# Antibody variants against a bacterial DUF4406 domain-containing protein

Target, a bacterial DUF4406 domain-containing protein: MKIYIAGKITKCLNFKAKFGAAEEKLCAEGHIVMNPAVLPGRFDFDDYMHICYAMIDVCDAVYFLDNWQDSRGAKLEMEYSIASGKMVLFEAMQAENLGNMMI

Starting antibody Fv, numbered sequentially along each chain: VH: QVQLQESGPGLVKPSETLSLTCSVSGGSIRFAKWTWIRQPPGKGLEWVGYIQSSGFTNYNPSLKSRITISVAPSKNHFSLELTSMTAADTAVYYCARREQRDGQYKEYWGQGTLVTVSS VL: DIVMTQSPVSLPVTPGEPASISCNSSQSLLRKNGRSGLDWYLQKPGQSPKLMIYLASRRTFGVPDRFSGSGSGTDFTLKISRVEAEDVGVYYCMQDLGGTWTFGPGTRVDIK

A model of the two together, with the target as the first chain:
Amino acid sequence: MKIYIAGKITKCLNFKAKFGAAEEKLCAEGHIVMNPAVLPGRFDFDDYMHICYAMIDVCDAVYFLDNWQDSRGAKLEMEYSIASGKMVLFEAMQAENLGNMMI
Amino acid sequence: QVQLQESGPGLVKPSETLSLTCSVSGGSIRFAKWTWIRQPPGKGLEWVGYIQSSGFTNYNPSLKSRITISVAPSKNHFSLELTSMTAADTAVYYCARREQRDGQYKEYWGQGTLVTVSS
Amino acid sequence: DIVMTQSPVSLPVTPGEPASISCNSSQSLLRKNGRSGLDWYLQKPGQSPKLMIYLASRRTFGVPDRFSGSGSGTDFTLKISRVEAEDVGVYYCMQDLGGTWTFGPGTRVDIK
Repeated sequence: MKIYIAGKITKCLNFKAKFGAAEEKLCAEGHIVMNPAVLPGRFDFDDYMHICYAMIDVCDAVYFLDNWQDSRGAKLEMEYSIASGKMVLFEAMQAENLGNMMI
Repeated sequence: QVQLQESGPGLVKPSETLSLTCSVSGGSIRFAKWTWIRQPPGKGLEWVGYIQSSGFTNYNPSLKSRITISVAPSKNHFSLELTSMTAADTAVYYCARREQRDGQYKEYWGQGTLVTVSS
Repeated sequence: DIVMTQSPVSLPVTPGEPASISCNSSQSLLRKNGRSGLDWYLQKPGQSPKLMIYLASRRTFGVPDRFSGSGSGTDFTLKISRVEAEDVGVYYCMQDLGGTWTFGPGTRVDIK
């Protein structure tokens, strides 16, 4: 599958390592991975969201790292993924009814 | 080929909990939306909810407080529990699998099982 | 809640002739990615429903090309260019906009 990785970047030590580790795992499982942690810095939040939504659009699924609920961007990507009919995957098991919380 | 089969009681007493299982053969339970749909006799289709193997769920808002959908990947099946059954819940219950890959959908349906709520 | 409506309720058809079924949604089904979250199902007599069309216009694998879906936003149409006897049954539209699903009430297609 084509999989986008979502997680906390802002105020996250080692976010590149966390995204890179998830990318390596998913690639080893035979997936094509879209890793937004490789995007250059110094763009504003809305610019990153616009780019990341386009990345999600071309993927089958979005893979949420265990810190995703601490990230404004990742929470918006959860809403977008559900509203776009994407498969939602988790690094760690999530509580029930999470999808019914959208919008 | 992926095949789905519903199993569970055909008769449930009012106020009791319905428990249904969908057994999956010929494919992995991963990377799909595992879905329950019901159809009252002579009426239209009603979506109950779905689960993904990761535990992500989405439920019909009108039934949400009574639904639990679970997946058991090691047994290659998923289940529905629907509490506080009434006559309005009498229906054929279908399980289905929706696959979404490369912008393409594939769906597989069970044959359905009639559940009657009767005193 | 999104309300789905279909017309006609019943559609008698003659084999070899075209048929058209309408589906309307109380809210736009246009997703943020520009695709419409609208699917079409056929339930043949005595059978489980089958997904025929998804994302408004895409045919499921194995669905004949005489079936086509069109529309965007709130108004959608399923067309059968040349009806065959095997096409009888109830056609349902379904919305999949925000992760919850809602079926329309159905359109019964029968041979005259």

All structures and binding outcomes here are computed predictions, not measurements.

## Variant 1

Heavy-chain glycine 55 to leucine alters a CDR-H2 residue that only grazes target Met93. After this replacement, the antibody is predicted to hold the target about as tightly as the starting design, which is retained.

The leucine brushes target Met93, Gln94, Ala95 and Leu98, and the pose shifts. Heavy-chain Ser53 takes over from Ser54 in hydrogen bonding to the target Val88 backbone, while heavy-chain Thr57 and Asn58 lose target Gly99. Gains and losses may cancel.

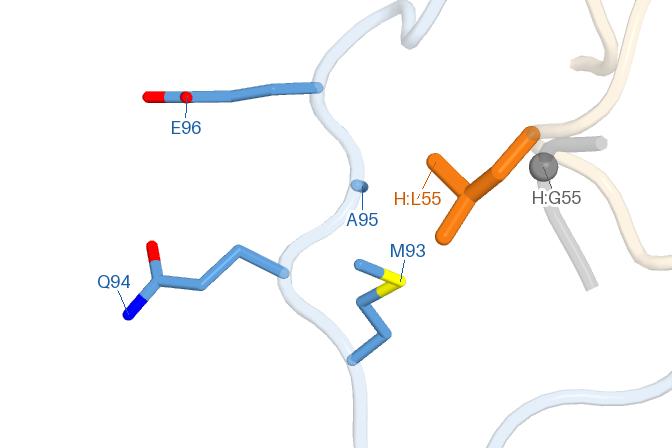
Heavy-chain glycine 55 (gray) to leucine (orange), with target Met93, Gln94, Ala95 and Glu96 (blue). These views use one predicted model apiece and draw its polar contacts as dashes; some don't hold up in repeat predictions, and the text doesn't count them.

## Variant 2

Heavy-chain aspartate 102 to arginine comes with light-chain glycine 98 to serine. The aspartate's backbone hydrogen bonds to target Asp60 despite their like charges, and the glycine skims target Ile82 and Ala83. With both replacements in place, modelled engagement is worse than for the starting design, so neither is kept.

No reliable pose emerges. Reversing the charge beside target Asp60 looks favorable on paper, but there are no contacts to explain the decline or assign it to either replacement.

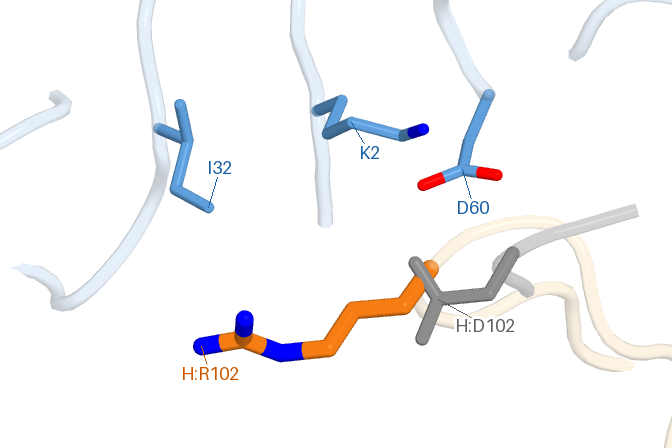
Heavy-chain aspartate 102 to arginine, with target Lys2, Ile32 and Asp60.

## Variant 3

Heavy-chain lysine 33 to phenylalanine changes a CDR-H1 residue in faint contact with target Gly85, Lys86 and Met87. In this variant, predicted recognition improves over the starting design, making it the best design so far.

The ring rests against target Met87, which heavy-chain Phe31 now also reaches. A nonpolar ring probably suits methionine better than a charged side chain does, enough to outweigh hydrogen bonds lost at target Gly85 and Asn100.

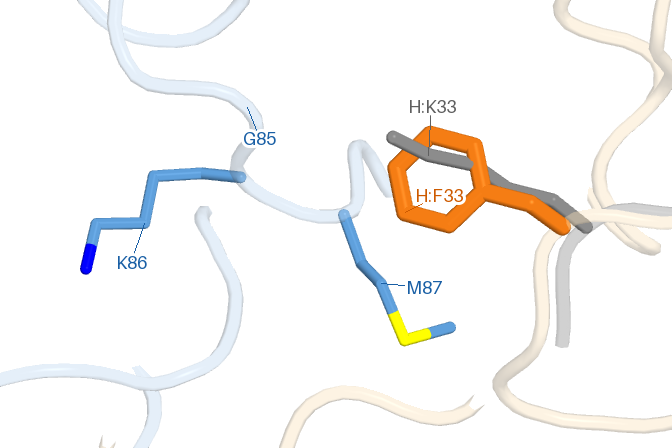
Heavy-chain lysine 33 to phenylalanine, with target Gly85, Lys86 and Met87.

## Variant 4

Heavy-chain tyrosine 59 to tryptophan is paired with heavy-chain arginine 101 to leucine. The tyrosine just reaches target Asn100, and the arginine lies against target Met1. The model suggests that the pair leaves affinity about where it was, and the best design so far stands.

The tryptophan meets target Gly99 without evident benefit. The leucine preserves the Met1 contact, which suggests that this contact needs hydrocarbon more than charge.

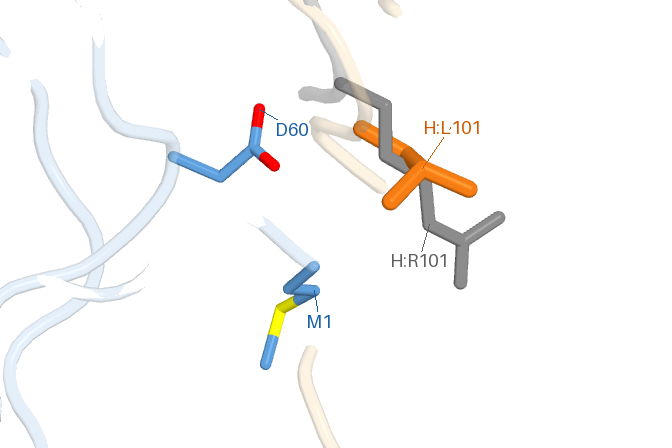
Heavy-chain arginine 101 to leucine, with target Met1 and Asp60.

## Variant 5

Heavy-chain asparagine 58 to isoleucine accompanies light-chain lysine 32 to arginine. The asparagine grazes target Ile82, and the lysine leans on target Tyr80. Should both be adopted, the target is expected to be held far more tightly. This becomes the best design so far.

The isoleucine settles against target Gly99 and Ile103. The arginine keeps target Tyr80, adds Tyr53, hydrogen bonds to His50 and forms a salt bridge with Asp57. Its flat, charged tip plausibly suits this aromatic and acidic patch, although the isoleucine's nonpolar contacts could matter as much.

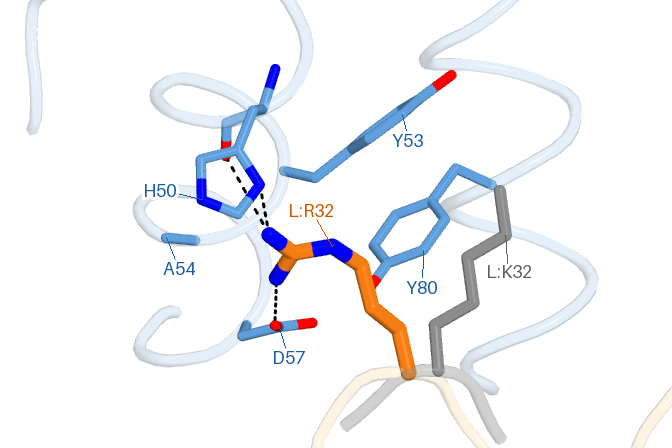
Light-chain lysine 32 to arginine, with target His50, Tyr53, Asp57 and Tyr80.

## Variant 6

The heavy chain takes glutamine 52 to phenylalanine and isoleucine 58 to threonine. The glutamine contacts target Met87 and hydrogen bonds to the Val88 backbone, while the isoleucine covers target Gly99 and Ile103. After these replacements, the predicted hold is far looser than that of the best design so far, and both are dropped.

The model finds no dependable pose. Phenylalanine cannot make glutamine's hydrogen bond, and threonine offers less nonpolar surface, so either could be responsible.

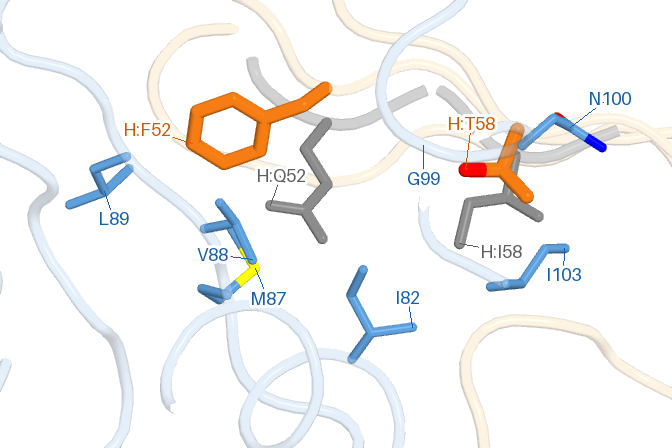
Heavy-chain glutamine 52 to phenylalanine and isoleucine 58 to threonine, laid onto the earlier pose, with target Met87, Val88, Gly99 and Ile103.

## Variant 7

Heavy-chain arginine 30 to lysine and tryptophan 34 to leucine join light-chain glycine 37 to alanine and leucine 97 to glycine. Only light-chain Leu97 reaches the target, brushing Ile82, Ala83 and Ser84. With these in place, the target is predicted to be engaged better than by the best design so far, and all four carry forward.

Light-chain Gly97 skims target Ala83, and the other new residues make no lasting contact. Light-chain Arg31 gains a hydrogen bond to the target Ala83 backbone, while heavy-chain Gln100 loses its bond to target Gly85. The benefit may come indirectly from loop positioning, and no single replacement can be credited.

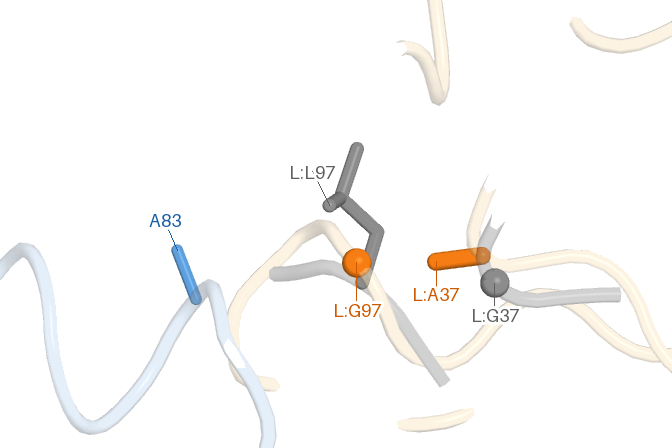
Light-chain leucine 97 to glycine and glycine 37 to alanine, with target Ala83.

## Variant 8

Heavy-chain arginine 101 to isoleucine and glutamine 104 to lysine both fall in CDR-H3. The arginine touches target Met1, and the glutamine has no stable partner on the target. In this variant, computed recognition roughly equals that of the best design so far, which stays.

The isoleucine contacts target Met1 and Asp60. Heavy-chain Gln100 regains its bond to target Gly85 as light-chain Arg31 loses its bond to target Ala83, possibly an even trade.

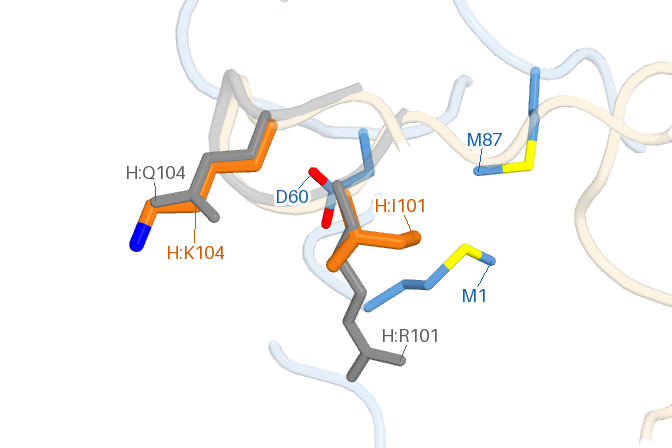
Heavy-chain arginine 101 to isoleucine and glutamine 104 to lysine, with target Met1, Asp60 and Met87.

## Variant 9

Heavy-chain glutamine 104 to lysine recurs, now with light-chain threonine 60 to alanine. Neither original residue touches the target consistently. The model suggests that affinity remains about where it was, and neither replacement is kept.

The new side chains also stay clear of the target, which probably explains the lack of effect.

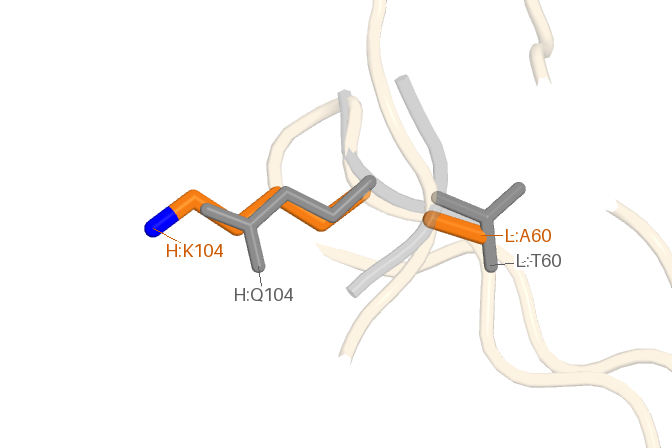
Heavy-chain glutamine 104 to lysine and light-chain threonine 60 to alanine, with no target residue near enough to draw.

## Variant 10

Heavy-chain phenylalanine 33 to asparagine exchanges the ring that now covers target Gly85 and Met87. Should it be adopted, the target is predicted to be held more weakly than by the best design so far, so phenylalanine stays.

The asparagine only grazes target Gly85 and gives up Met87. Heavy-chain Thr57 and Arg101 also lose target Glu96 and Met1, respectively. This lone replacement supports the inference that Met87 favors a large nonpolar partner.

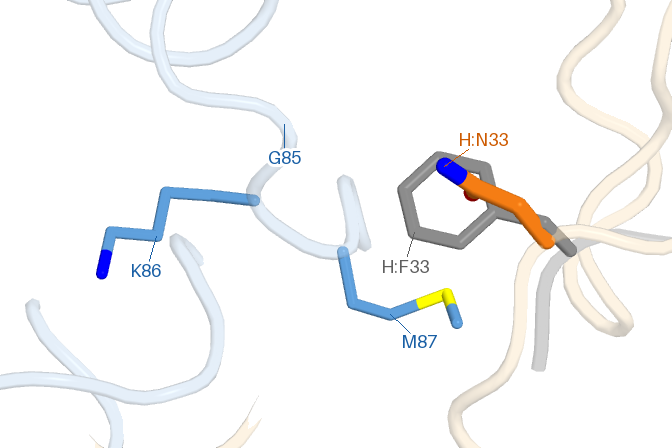
Heavy-chain phenylalanine 33 to asparagine, with target Gly85, Lys86 and Met87.

## Variant 11

Heavy-chain phenylalanine 33 to leucine comes with heavy-chain tyrosine 59 to phenylalanine. Phe33 lies over target Gly85 and Met87, and the Tyr59 backbone hydrogen bonds to target Asn100. After both replacements, the modelled antibody holds the target more loosely than the best design so far does, and the pair is set aside.

The backbone bond survives, while the leucine keeps target Met87 but loses Gly85. A broad ring may cover this surface better than a branched chain, though position 59 could also contribute.

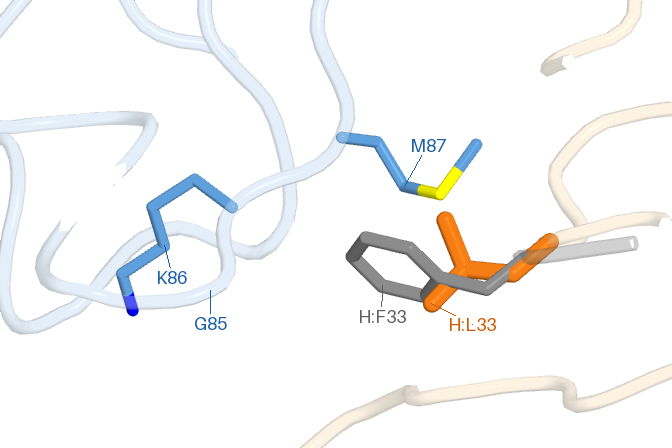
Heavy-chain phenylalanine 33 to leucine, with target Gly85, Lys86 and Met87.

## Variant 12

The heavy chain takes phenylalanine 56 to glutamate and threonine 57 to aspartate. The phenylalanine sits among target Met78, Ile82, Val88, Phe90, Leu98 and Gly99, and the threonine hydrogen bonds to the target Glu96 backbone. With both in place, predicted engagement is far worse than for the best design so far, and neither is kept.

The glutamate merely skims target Ile82 and Phe90, the aspartate finds no stable partner, and heavy-chain Ile58 loses its contacts. Burying charge in a hydrophobic pocket is probably costly, and target Glu96 may also repel the aspartate.

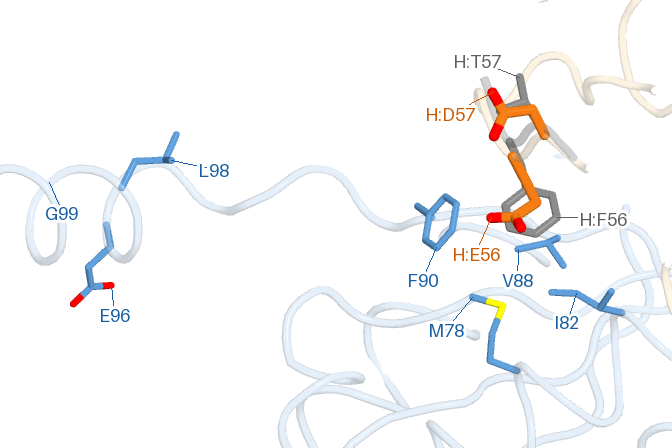
Heavy-chain phenylalanine 56 to glutamate and threonine 57 to aspartate, with target Met78, Ile82, Val88, Phe90, Glu96 and Leu98.

## Variant 13

Heavy-chain serine 54 to leucine accompanies light-chain arginine 31 to threonine. The serine touches target Leu89 and hydrogen bonds to the Val88 backbone, while the arginine bonds to the backbone of target Ala83 and Ser84. In this variant, predicted recognition is far poorer than in the best design so far, which is unchanged.

The leucine still meets target Leu89 and the threonine just reaches Ala83, but neither makes those hydrogen bonds. Their loss likely matters, though each site's share is unknown.

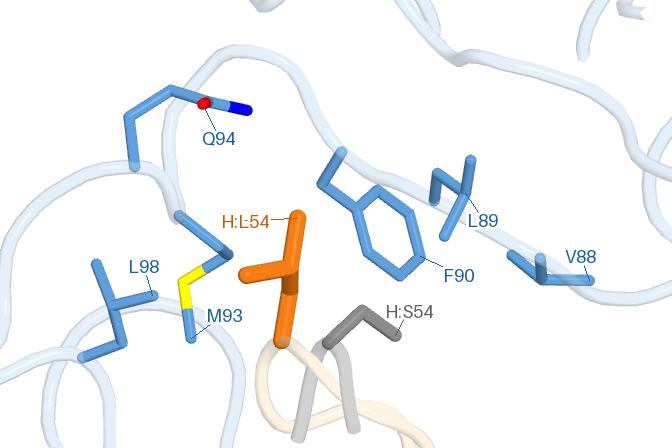
Heavy-chain serine 54 to leucine, with target Val88, Leu89 and Phe90.

## Variant 14

Heavy-chain phenylalanine 33 to tyrosine is paired with light-chain arginine 31 to asparagine. The phenylalanine covers target Gly85 and Met87, and the arginine bonds to target Ala83 and Ser84. The model suggests that affinity ends up far lower than before, so both are discarded.

The tyrosine keeps target Met87 and adds a hydrogen bond to the Gly85 backbone, whereas the asparagine only brushes target Ala83. Losing the long arginine, as in variant 13, is the likelier cause, although neither variant isolates it.

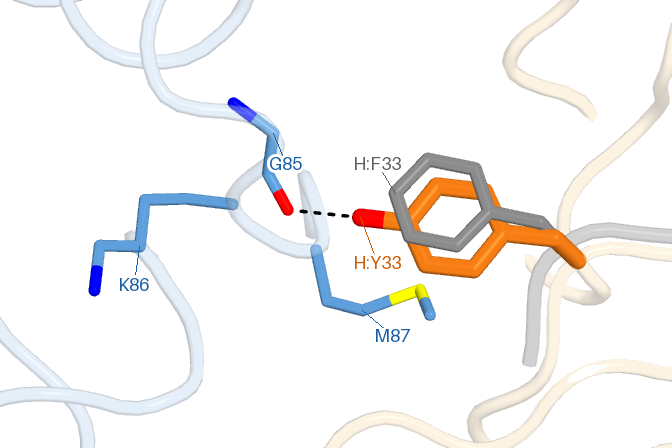
Heavy-chain phenylalanine 33 to tyrosine, with target Gly85, Lys86 and Met87.

## Variant 15

The heavy chain takes phenylalanine 31 to leucine and isoleucine 58 to leucine. The phenylalanine spans target Met1, His31 and Leu89, and the isoleucine meets target Gly99 and Ile103. Should these be adopted, the target is expected to be held far more weakly, so the best design so far stands.

Heavy-chain Leu31 loses target His31, and heavy-chain Leu58 only grazes target Ile82. Heavy-chain Phe56 also slips off target Leu98 and Gly99. Both sites remain hydrophobic, so shape appears to matter too.

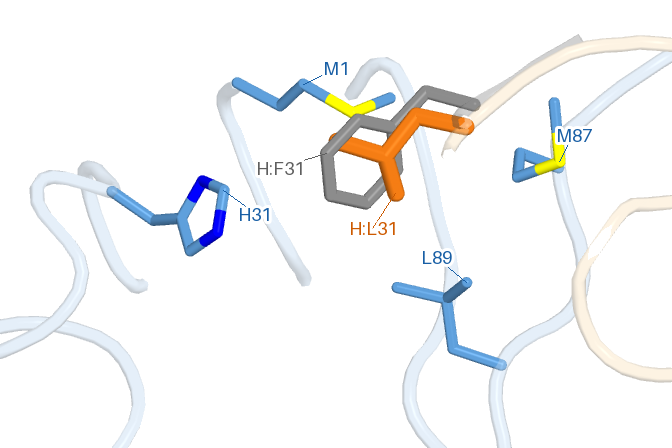
Heavy-chain phenylalanine 31 to leucine, with target Met1, His31, Met87 and Leu89.

## Variant 16

Heavy-chain phenylalanine 31 to alanine comes with light-chain glycine 97 to threonine. The ring contacts target Met1, His31 and Leu89, and the glycine skims target Ala83. After these replacements, the predicted hold is far looser than that of the best design so far, and neither carries forward.

The alanine retains only target Met1, while the threonine touches Ala83 as lightly as glycine does. The missing ring is the more visible explanation, but threonine could also disturb its loop.

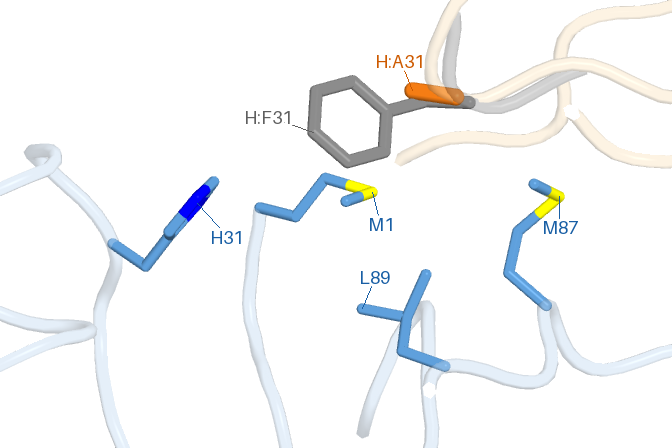
Heavy-chain phenylalanine 31 to alanine, with target Met1, His31, Met87 and Leu89.

## Final design

The best design overall is variant 7, which includes the replacements from variants 3 and 5. Its interface is modelled with confidence, and it is predicted to bind far better than the starting design.

Final sequence: VH: QVQLQESGPGLVKPSETLSLTCSVSGGSIKFAFLTWIRQPPGKGLEWVGYIQSSGFTIYNPSLKSRITISVAPSKNHFSLELTSMTAADTAVYYCARREQRDGQYKEYWGQGTLVTVSS VL: DIVMTQSPVSLPVTPGEPASISCNSSQSLLRRNGRSALDWYLQKPGQSPKLMIYLASRRTFGVPDRFSGSGSGTDFTLKISRVEAEDVGVYYCMQDGGGTWTFGPGTRVDIK

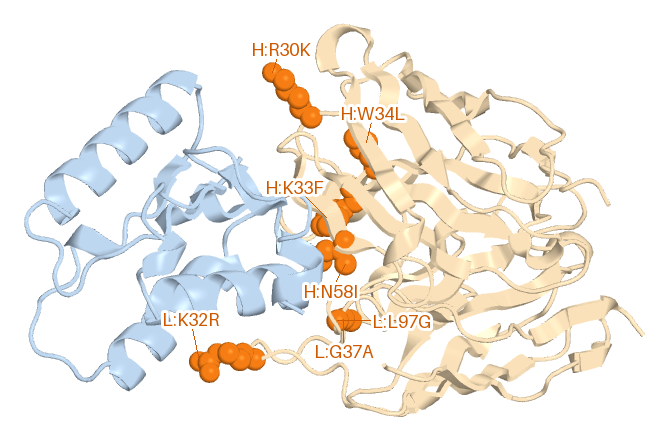
The final complex, with the target pale blue, the antibody pale orange and side chains that differ from the start as orange spheres.

## What this target wants from a binder

The predictions favor well-fitted hydrophobic side chains on the heavy chain: Phe31 against target Met1, His31 and Leu89, Phe33 over target Gly85 and Met87, Phe56 in the pocket around target Val88 and Phe90, and Ile58 against target Gly99 and Ile103. Of these, only position 33 is tested alone.

They also favor hydrogen bonds to the target's backbone, from heavy-chain Gln52 and Ser54 to Val88 and from light-chain Arg31 to Ala83 and Ser84. Light-chain Arg32 suits target His50, Tyr53 and Tyr80, although its salt bridge with Asp57 is absent from the final model.

Heavy-chain positions 55, 101 and 104 appear tolerant of the replacements tried. The predictions argue against acidic residues at heavy-chain 56 and 57, smaller side chains at heavy-chain 31 and 33, bulky nonpolar ones at heavy-chain 52 and 54, threonine or leucine at heavy-chain 58, and shortening light-chain Arg31.